Mutations in a minibinder against a GspI C-terminal domain-containing protein

The starting design is a 63-residue minibinder that lays its third strand alongside a strand of the target and rests its first helix on the neighbouring surface. The target is a type II secretion system protein GspI C-terminal domain-containing protein from a Rhodothermales bacterium, possibly a single domain of it. Every structure and binding outcome here comes from computation rather than experiment.

Target sequence: MQQTLMAFLAMMVASIAAYNQQMSDIRSQEDRIRSEIEMMAAAVALHEMETAAASKSWVALDDLDDTTGSSTYDLDTVSVSFDWEWDVRYVDDLGELSVTPTDLKEAEITITHNRWAFDLVIIARTFGL

Starting design: MKVLATLVFKDADTGEVVQVTTREFDTLEEAREFERETRRAHFKAGKEAGIRLKSKSMLQPLP

This is the structural model for those sequences.
């Protein structure tokens, strides 16, 4: 009776330990997926900055203001949709936003994704005349 | 949500990187204020030294 009870207790402890390890593994995998998605969001933002903003003439940069875009990427286990919005503004010689035209523009892209609503990647770059 | 802010400042005429700053914040609002203040300080120092600067910043979440 006591030996059987000891065996039961040992199996319960082992079961609890196995369960905790499985939950820890699941959380670690989720963290890796989130980090991959965040790195991908940063890569999308950098790519768009180079292809959509850095390729434009000074005058053409204004056409980017308030434009939006999106793309979808399929990972092996998830599909992620990225949405973005552009802001193009004048900045003064201290880098502050200016309501009047200056020789410096700032292009800012804000990336969101459908996986976590509050995870934003923001990239801003200044361009001189 | 924690936010990582990275700022890069370049000399606009030479293309040389003058400063890289990376700092972690507890909120996006704090990161954006740091971005604004740091950019102002560097642009001001550049203006006083006769150096035109360009900047690049990235704000990204940390898990």

Residues belong to the binder unless marked as the target's. Along the strand, S55, S57 and L59 form backbone hydrogen bonds with target T126, A124 and I122, while M58 lies against target A42 and I123. From the helix, R32, R39, R40 and K47 form salt bridges with target E108, E106, E96 and D93. L28 touches target I122, and F43 and K44 rest on the loop around target L94. Each mutant is compared with the baseline, the best design so far.

The first mutant carries E35D, and its predicted affinity worsens greatly. E35 sits in the helix near the like-charged target E106, and with D35 the binder can no longer be placed reliably. The contacts do not explain this, although aspartate's lower helix propensity may contribute.

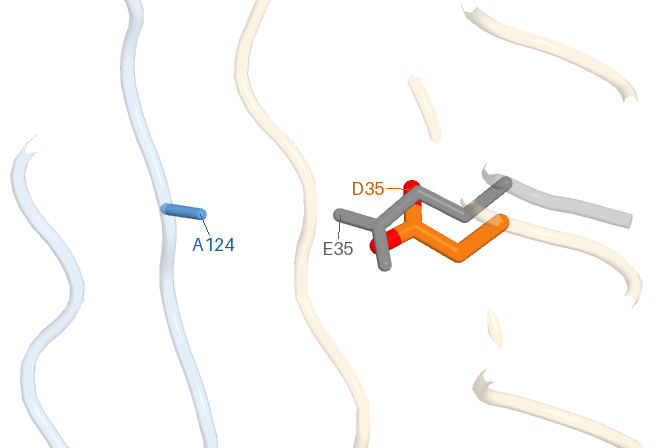
E35D with target A124, showing the old side chain in gray, the new one in orange and the target residue in blue. These views use one predicted model apiece and draw its polar contacts as dashes; the text counts only contacts that most of the models share.

Together, K44R, S57Q and L59R push predicted binding sharply downward. K44 touches target L94, and S57 and L59 pair with target A124 and I122, but the mutant has no dependable docked position. A charge beside the nonpolar target I122 is a plausible cost, though the mutations are not separated.

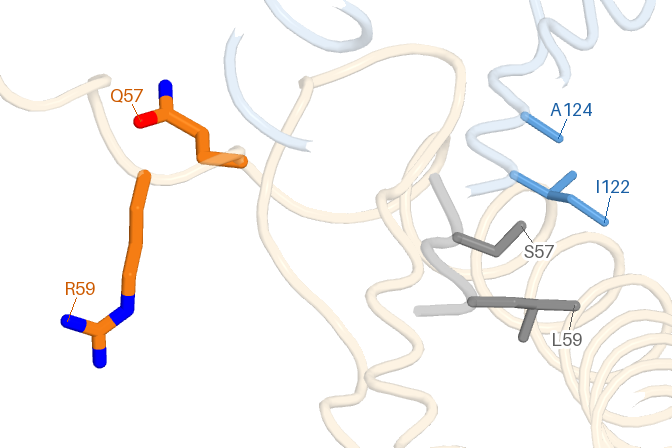
L59R and S57Q, overlaid on the earlier pose, with target I122 and A124.

In predicted binding, the mutant with L28E, R40L and S55L is severely impaired. It puts a charge where L28 meets target I122, removes the partner of target E96 and enlarges the residue paired with target T126. Any of these could explain why no convincing complex emerges.

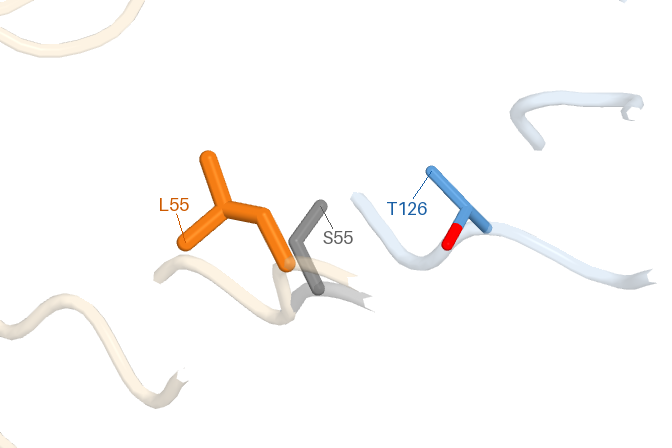
S55L, overlaid on the earlier pose, with target T126.

If K56R is applied, binding is expected to stay flat. K56, on the pairing strand, only grazes target A124 and R125, and arginine brings its positive charge close to the latter. That proximity appears tolerable, but the mutation is not kept.

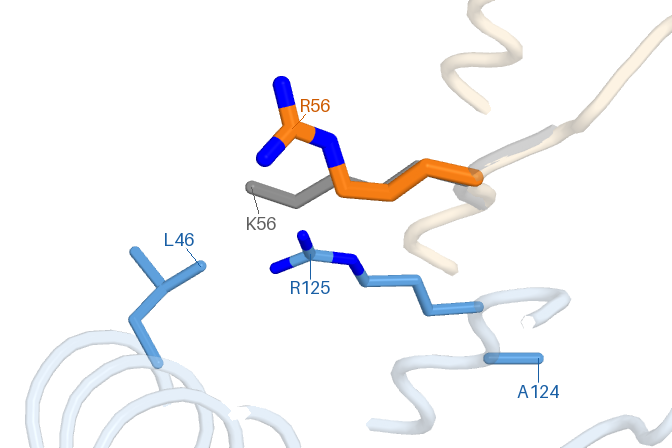
K56R with target L46, A124 and R125.

Relative to the baseline, R39K does essentially nothing to predicted binding. Lysine keeps the salt bridge with target E106 but gives up arginine's contact with target G95, including a hydrogen bond to its backbone. E35 now lies near target E108 instead of E106. The contact with target G95 thus seems dispensable, and the starting design remains the baseline.

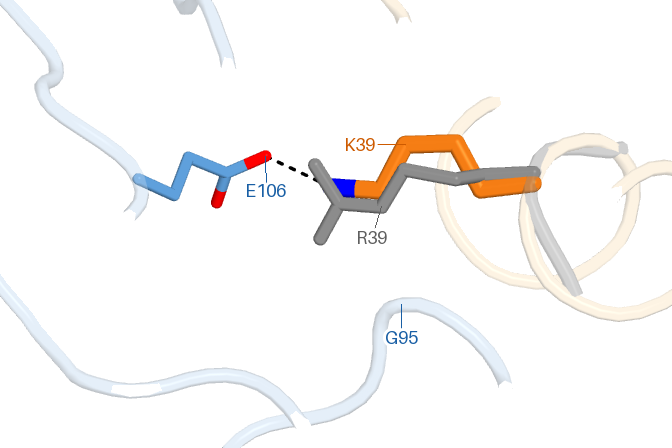
R39K with target G95 and E106.

The next mutant carries K10I, and its predicted affinity improves. K10, in the first strand, has no steady target contact, whereas isoleucine brushes target A7. V8 and K56 also gain contact with target A7, and M58 with target M11. Replacing a charge with a nonpolar, strand-favoring side chain may help the target's hydrophobic N-terminal segment settle here. K10I joins the baseline.

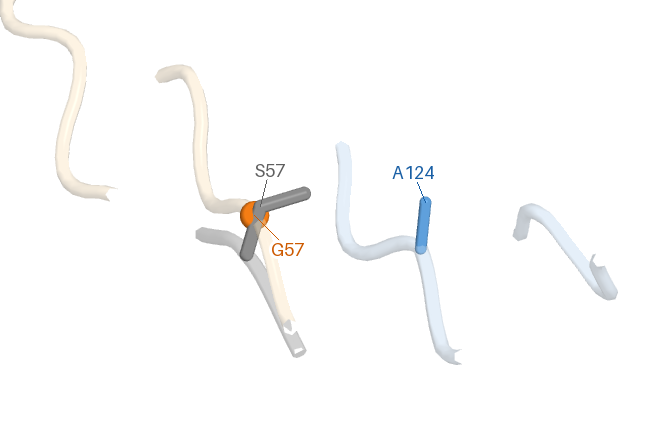
K10I with target T4 and A7, the old binder overlaid on the new pose.

In combination, R39K, K54L and K56R push predicted binding upward. K39 keeps the salt bridge with target E106. On the pairing strand, L54 extends the old lysine's glancing contact with target T126 and G128 to target L104 and F127. R56 stays against target R125 but loses target T4 and A7, and P61 leaves target L120. Since R39K and K56R were each neutral in the starting design, leucine near nonpolar target residues is an attractive explanation, but K54L is not tested alone. All three are carried forward.

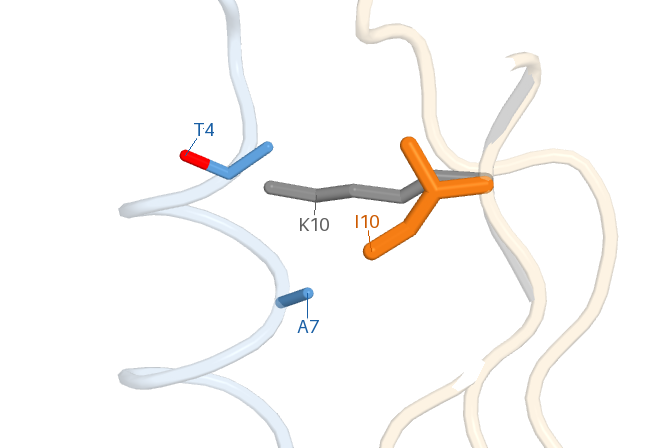
K56R and K54L with target T4, A7, L104, R125 and T126.



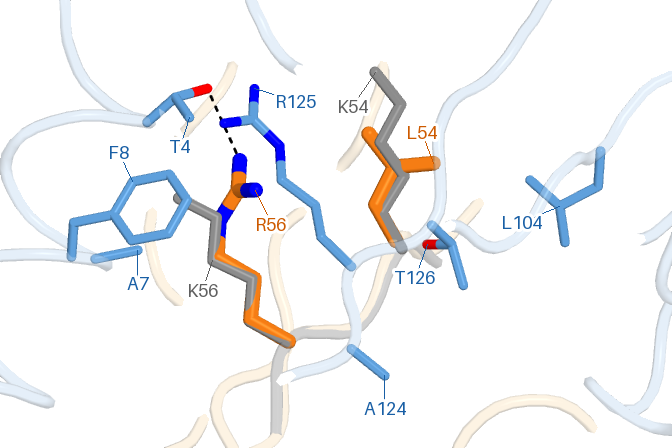
In predicted binding, the L59Q mutant is severely impaired. L59 pairs with target I122 through its backbone, which glutamine could in principle also do, yet the mutant finds no reliable placement. The side chain therefore seems to matter, perhaps because leucine's shape and nonpolar surface support the strand pairing.



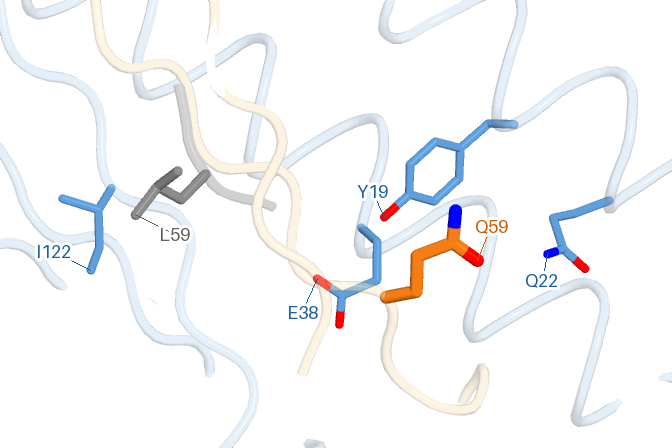
L59Q, overlaid on the earlier pose, with target Y19, Q22, E38 and I122.

If R56D, M58D and Q60F are applied, binding is expected to fall steeply. In the baseline, R56 lies against target R125, M58 against target L46 and I123, and Q60 lightly touches target A42, L120 and V121. The mutant's position is uncertain. Aspartate generally suits strands poorly, and at position 58 it would face a hydrophobic patch, which may outweigh any attraction between D56 and target R125.

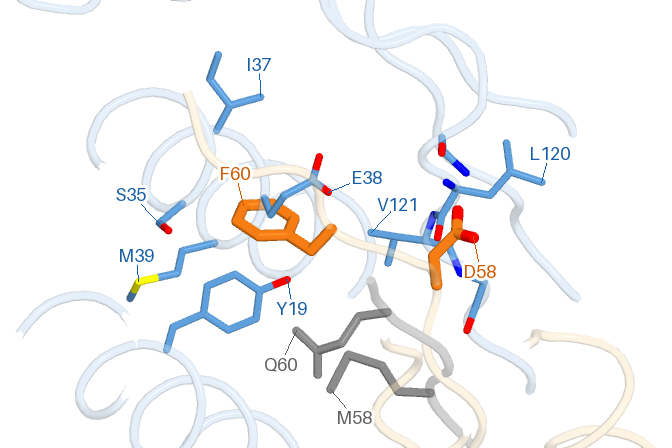
Q60F and M58D, overlaid on the earlier pose, with target residues including E38, M39, L120, V121 and I122.

Relative to the baseline, R52E, R56I and Q60R greatly reduce predicted binding. The binder docks differently. Loop position 52, previously without a steady partner, forms a salt bridge with target R125, while position 56 moves from that residue to target I123. R60 bridges to target E38 and hydrogen-bonds to target S24, S35 and the backbone of D31, but also approaches the positive target R34. New polar contacts in a different pose apparently do not make up for the original fit.

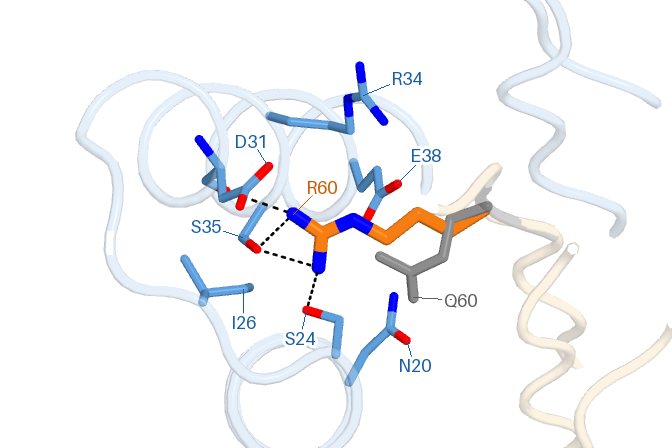
Q60R with target S24, D31, R34, S35 and E38, the old binder overlaid on the new pose.

With K44Q, predicted affinity is maintained. Glutamine rests against target L94 as lysine does, suggesting that this helix position does not need a positive charge. The baseline keeps K44.

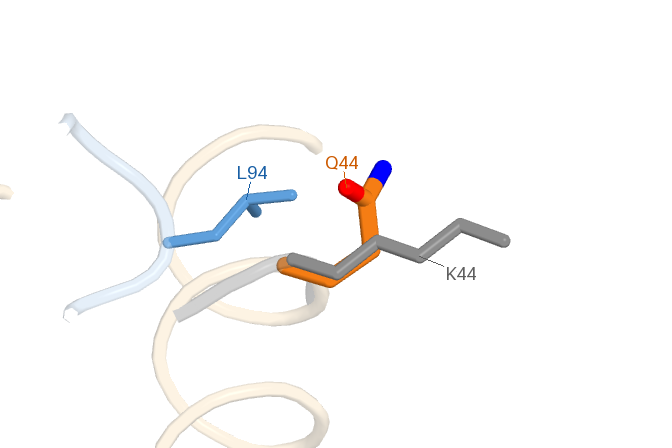
K44Q with target L94.

Together, L28I, K39Q and L59N push predicted binding far downward. The mutations reshape a contact with target I122, remove the charge that pairs with target E106 and put a polar residue in the pairing strand. No well-defined complex results. This agrees with L59Q, although L59N cannot be assigned the loss alone.

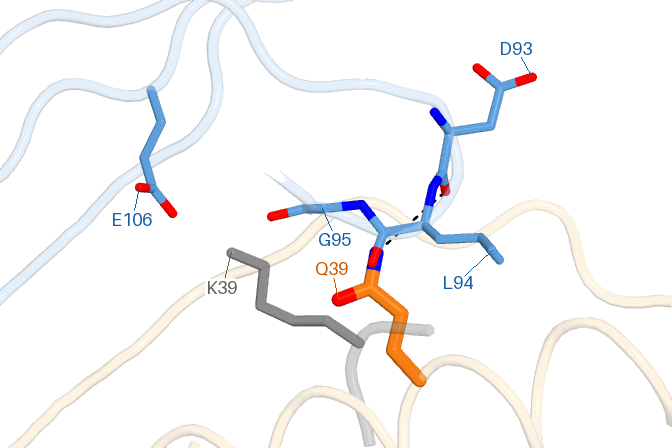
K39Q with target D93, L94, G95 and E106.

In predicted binding, the mutant with L28K, R52L and L59F is strongly impaired. The pose shifts, and position 28 trades target I122 for a salt bridge with target D119. R32 also loses target I122, and position 52 still has no steady partner. F59 keeps the backbone pairing and lies against target I122, while P61 regains target L120. Loss of the helix's hold on target I122 may be the cost, as may the bulk of phenylalanine.

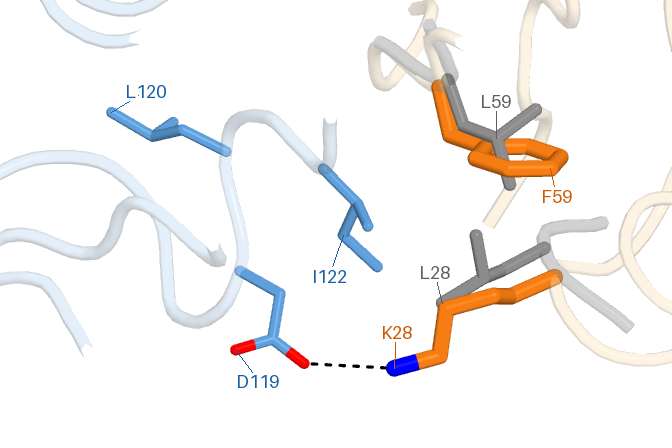
L59F and L28K with target D119, L120 and I122.

If R32E, R40H and M58A are applied, binding is expected to drop sharply. R32E reverses the charge facing target E108, R40H largely removes the one facing target E96, and M58A cuts back the side chain that reaches target L46 and I123. The binder has no trustworthy placement, and each change could contribute.

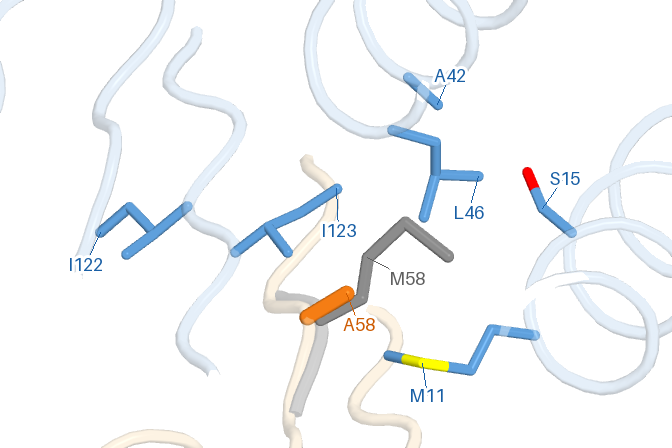
M58A, overlaid on the earlier pose, with target M11, A42, L46 and I123.

Relative to the baseline, I10Q, R32L and R40W greatly reduce predicted binding. I10 has no steady contact in this baseline, whereas R32 and R40 form salt bridges with target E108 and E96. Removing those charges is a plausible reason that docking becomes uncertain, though an effect of I10Q cannot be excluded.

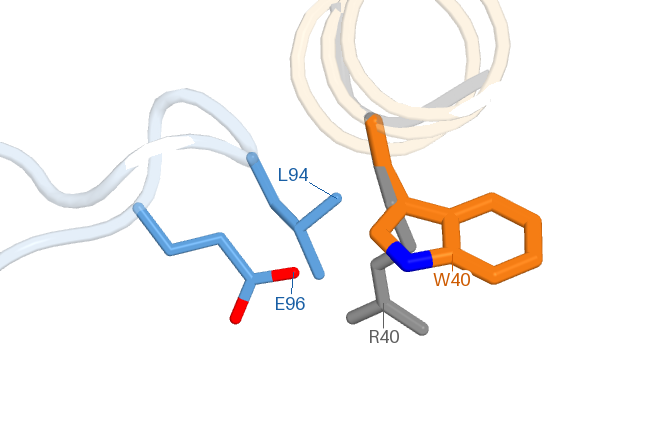
R40W, overlaid on the earlier pose, with target L94 and E96.

With E16D, K39L and S55A, predicted affinity worsens greatly. In a shifted pose, loop residue D16 newly skims target T4, and L39 lacks the salt bridge with target E106, only brushing target L94. A55 stays near target T126 without the hydrogen bonds that S55 made. L28 also slips off target I122, and R56 loosens from target R125, so both helix and strand appear less well seated.

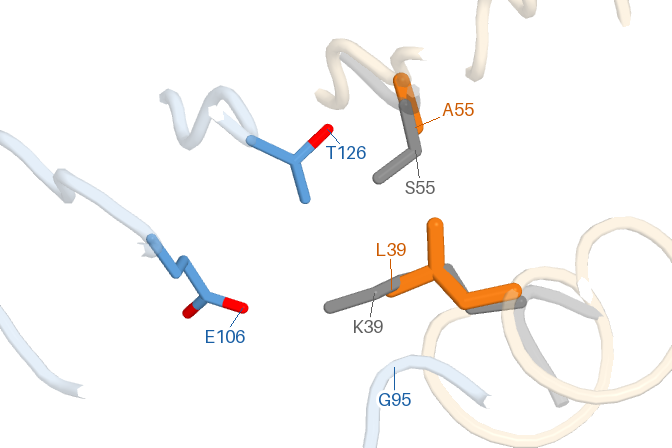
S55A and K39L with target G95, E106 and T126.

In combination, E35D, K39E and R52E push predicted binding steeply downward. E35 lies near target E108, K39 pairs with target E106 and R52 has no steady partner. The mutant cannot be docked with confidence. Repulsion between E39 and target E106 is plausible, but E35D alone was enough for a large loss in the starting design.

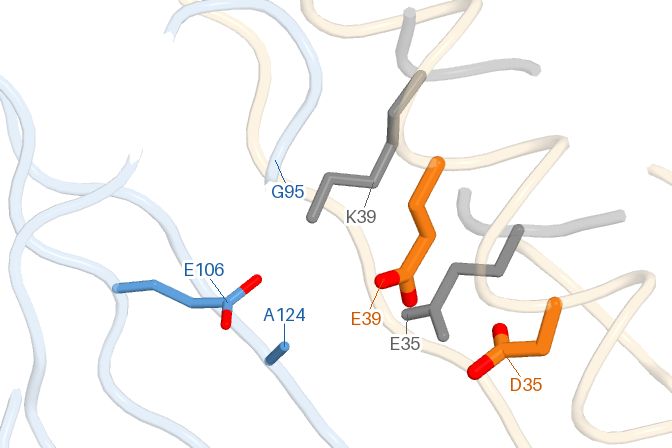
K39E and E35D with target G95, E106 and A124.

In predicted binding, the K44M mutant is essentially unchanged. Methionine preserves the contact with target L94, as glutamine did, so a long side chain seems sufficient here whether charged, polar or nonpolar. K44 is retained.

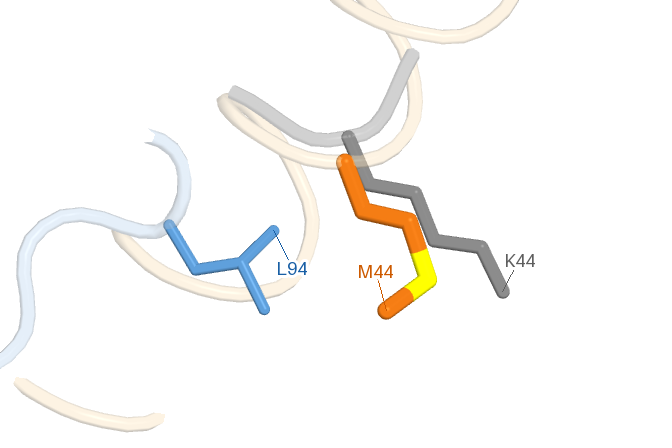
K44M with target L94.

The best design overall carries K10I, R39K, K54L and K56R. Its interface is modelled with confidence, and its predicted binding is far better than that of the starting design.

Final design: MKVLATLVFIDADTGEVVQVTTREFDTLEEAREFERETKRAHFKAGKEAGIRLLSRSMLQPLP

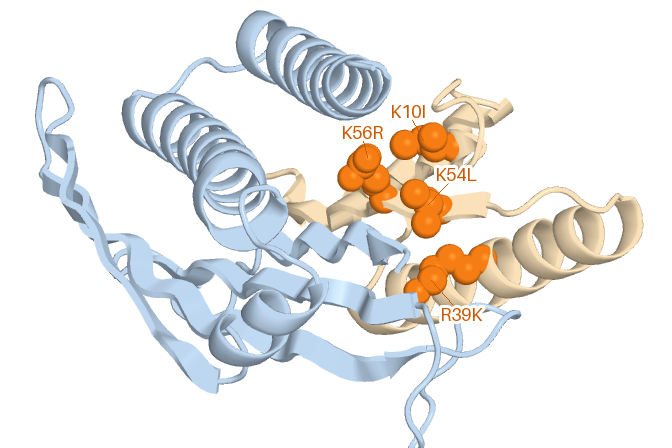
The final complex, with the target in pale blue, the binder in pale orange and the side chains of I10, K39, L54 and R56 as orange spheres.

The predictions favor a binder whose strand pairs with target I122, A124 and T126 through L59, S57 and S55. Single mutations support keeping leucine at 59, serine at 57 and, in the helix, glutamate at 35. Nonpolar side chains at 28 and 58 cover target I122 and the patch of target L46 and I123, while positive ones at 32, 39 and 40 meet target E108, E106 and E96, though the evidence for needing these comes from combined mutations. F43 and K47 contact the target loop from D93 to G95 but are untested.

The predictions also favor isoleucine at 10 and, alongside K39 and R56, leucine at 54. They accept lysine or arginine at 39 and 56, and lysine, glutamine or methionine at 44. They argue against glycine at 57, aspartate at 35 and polar residues at 59, and more tentatively against charging the nonpolar contacts or removing the positive charges that face the target's acidic residues.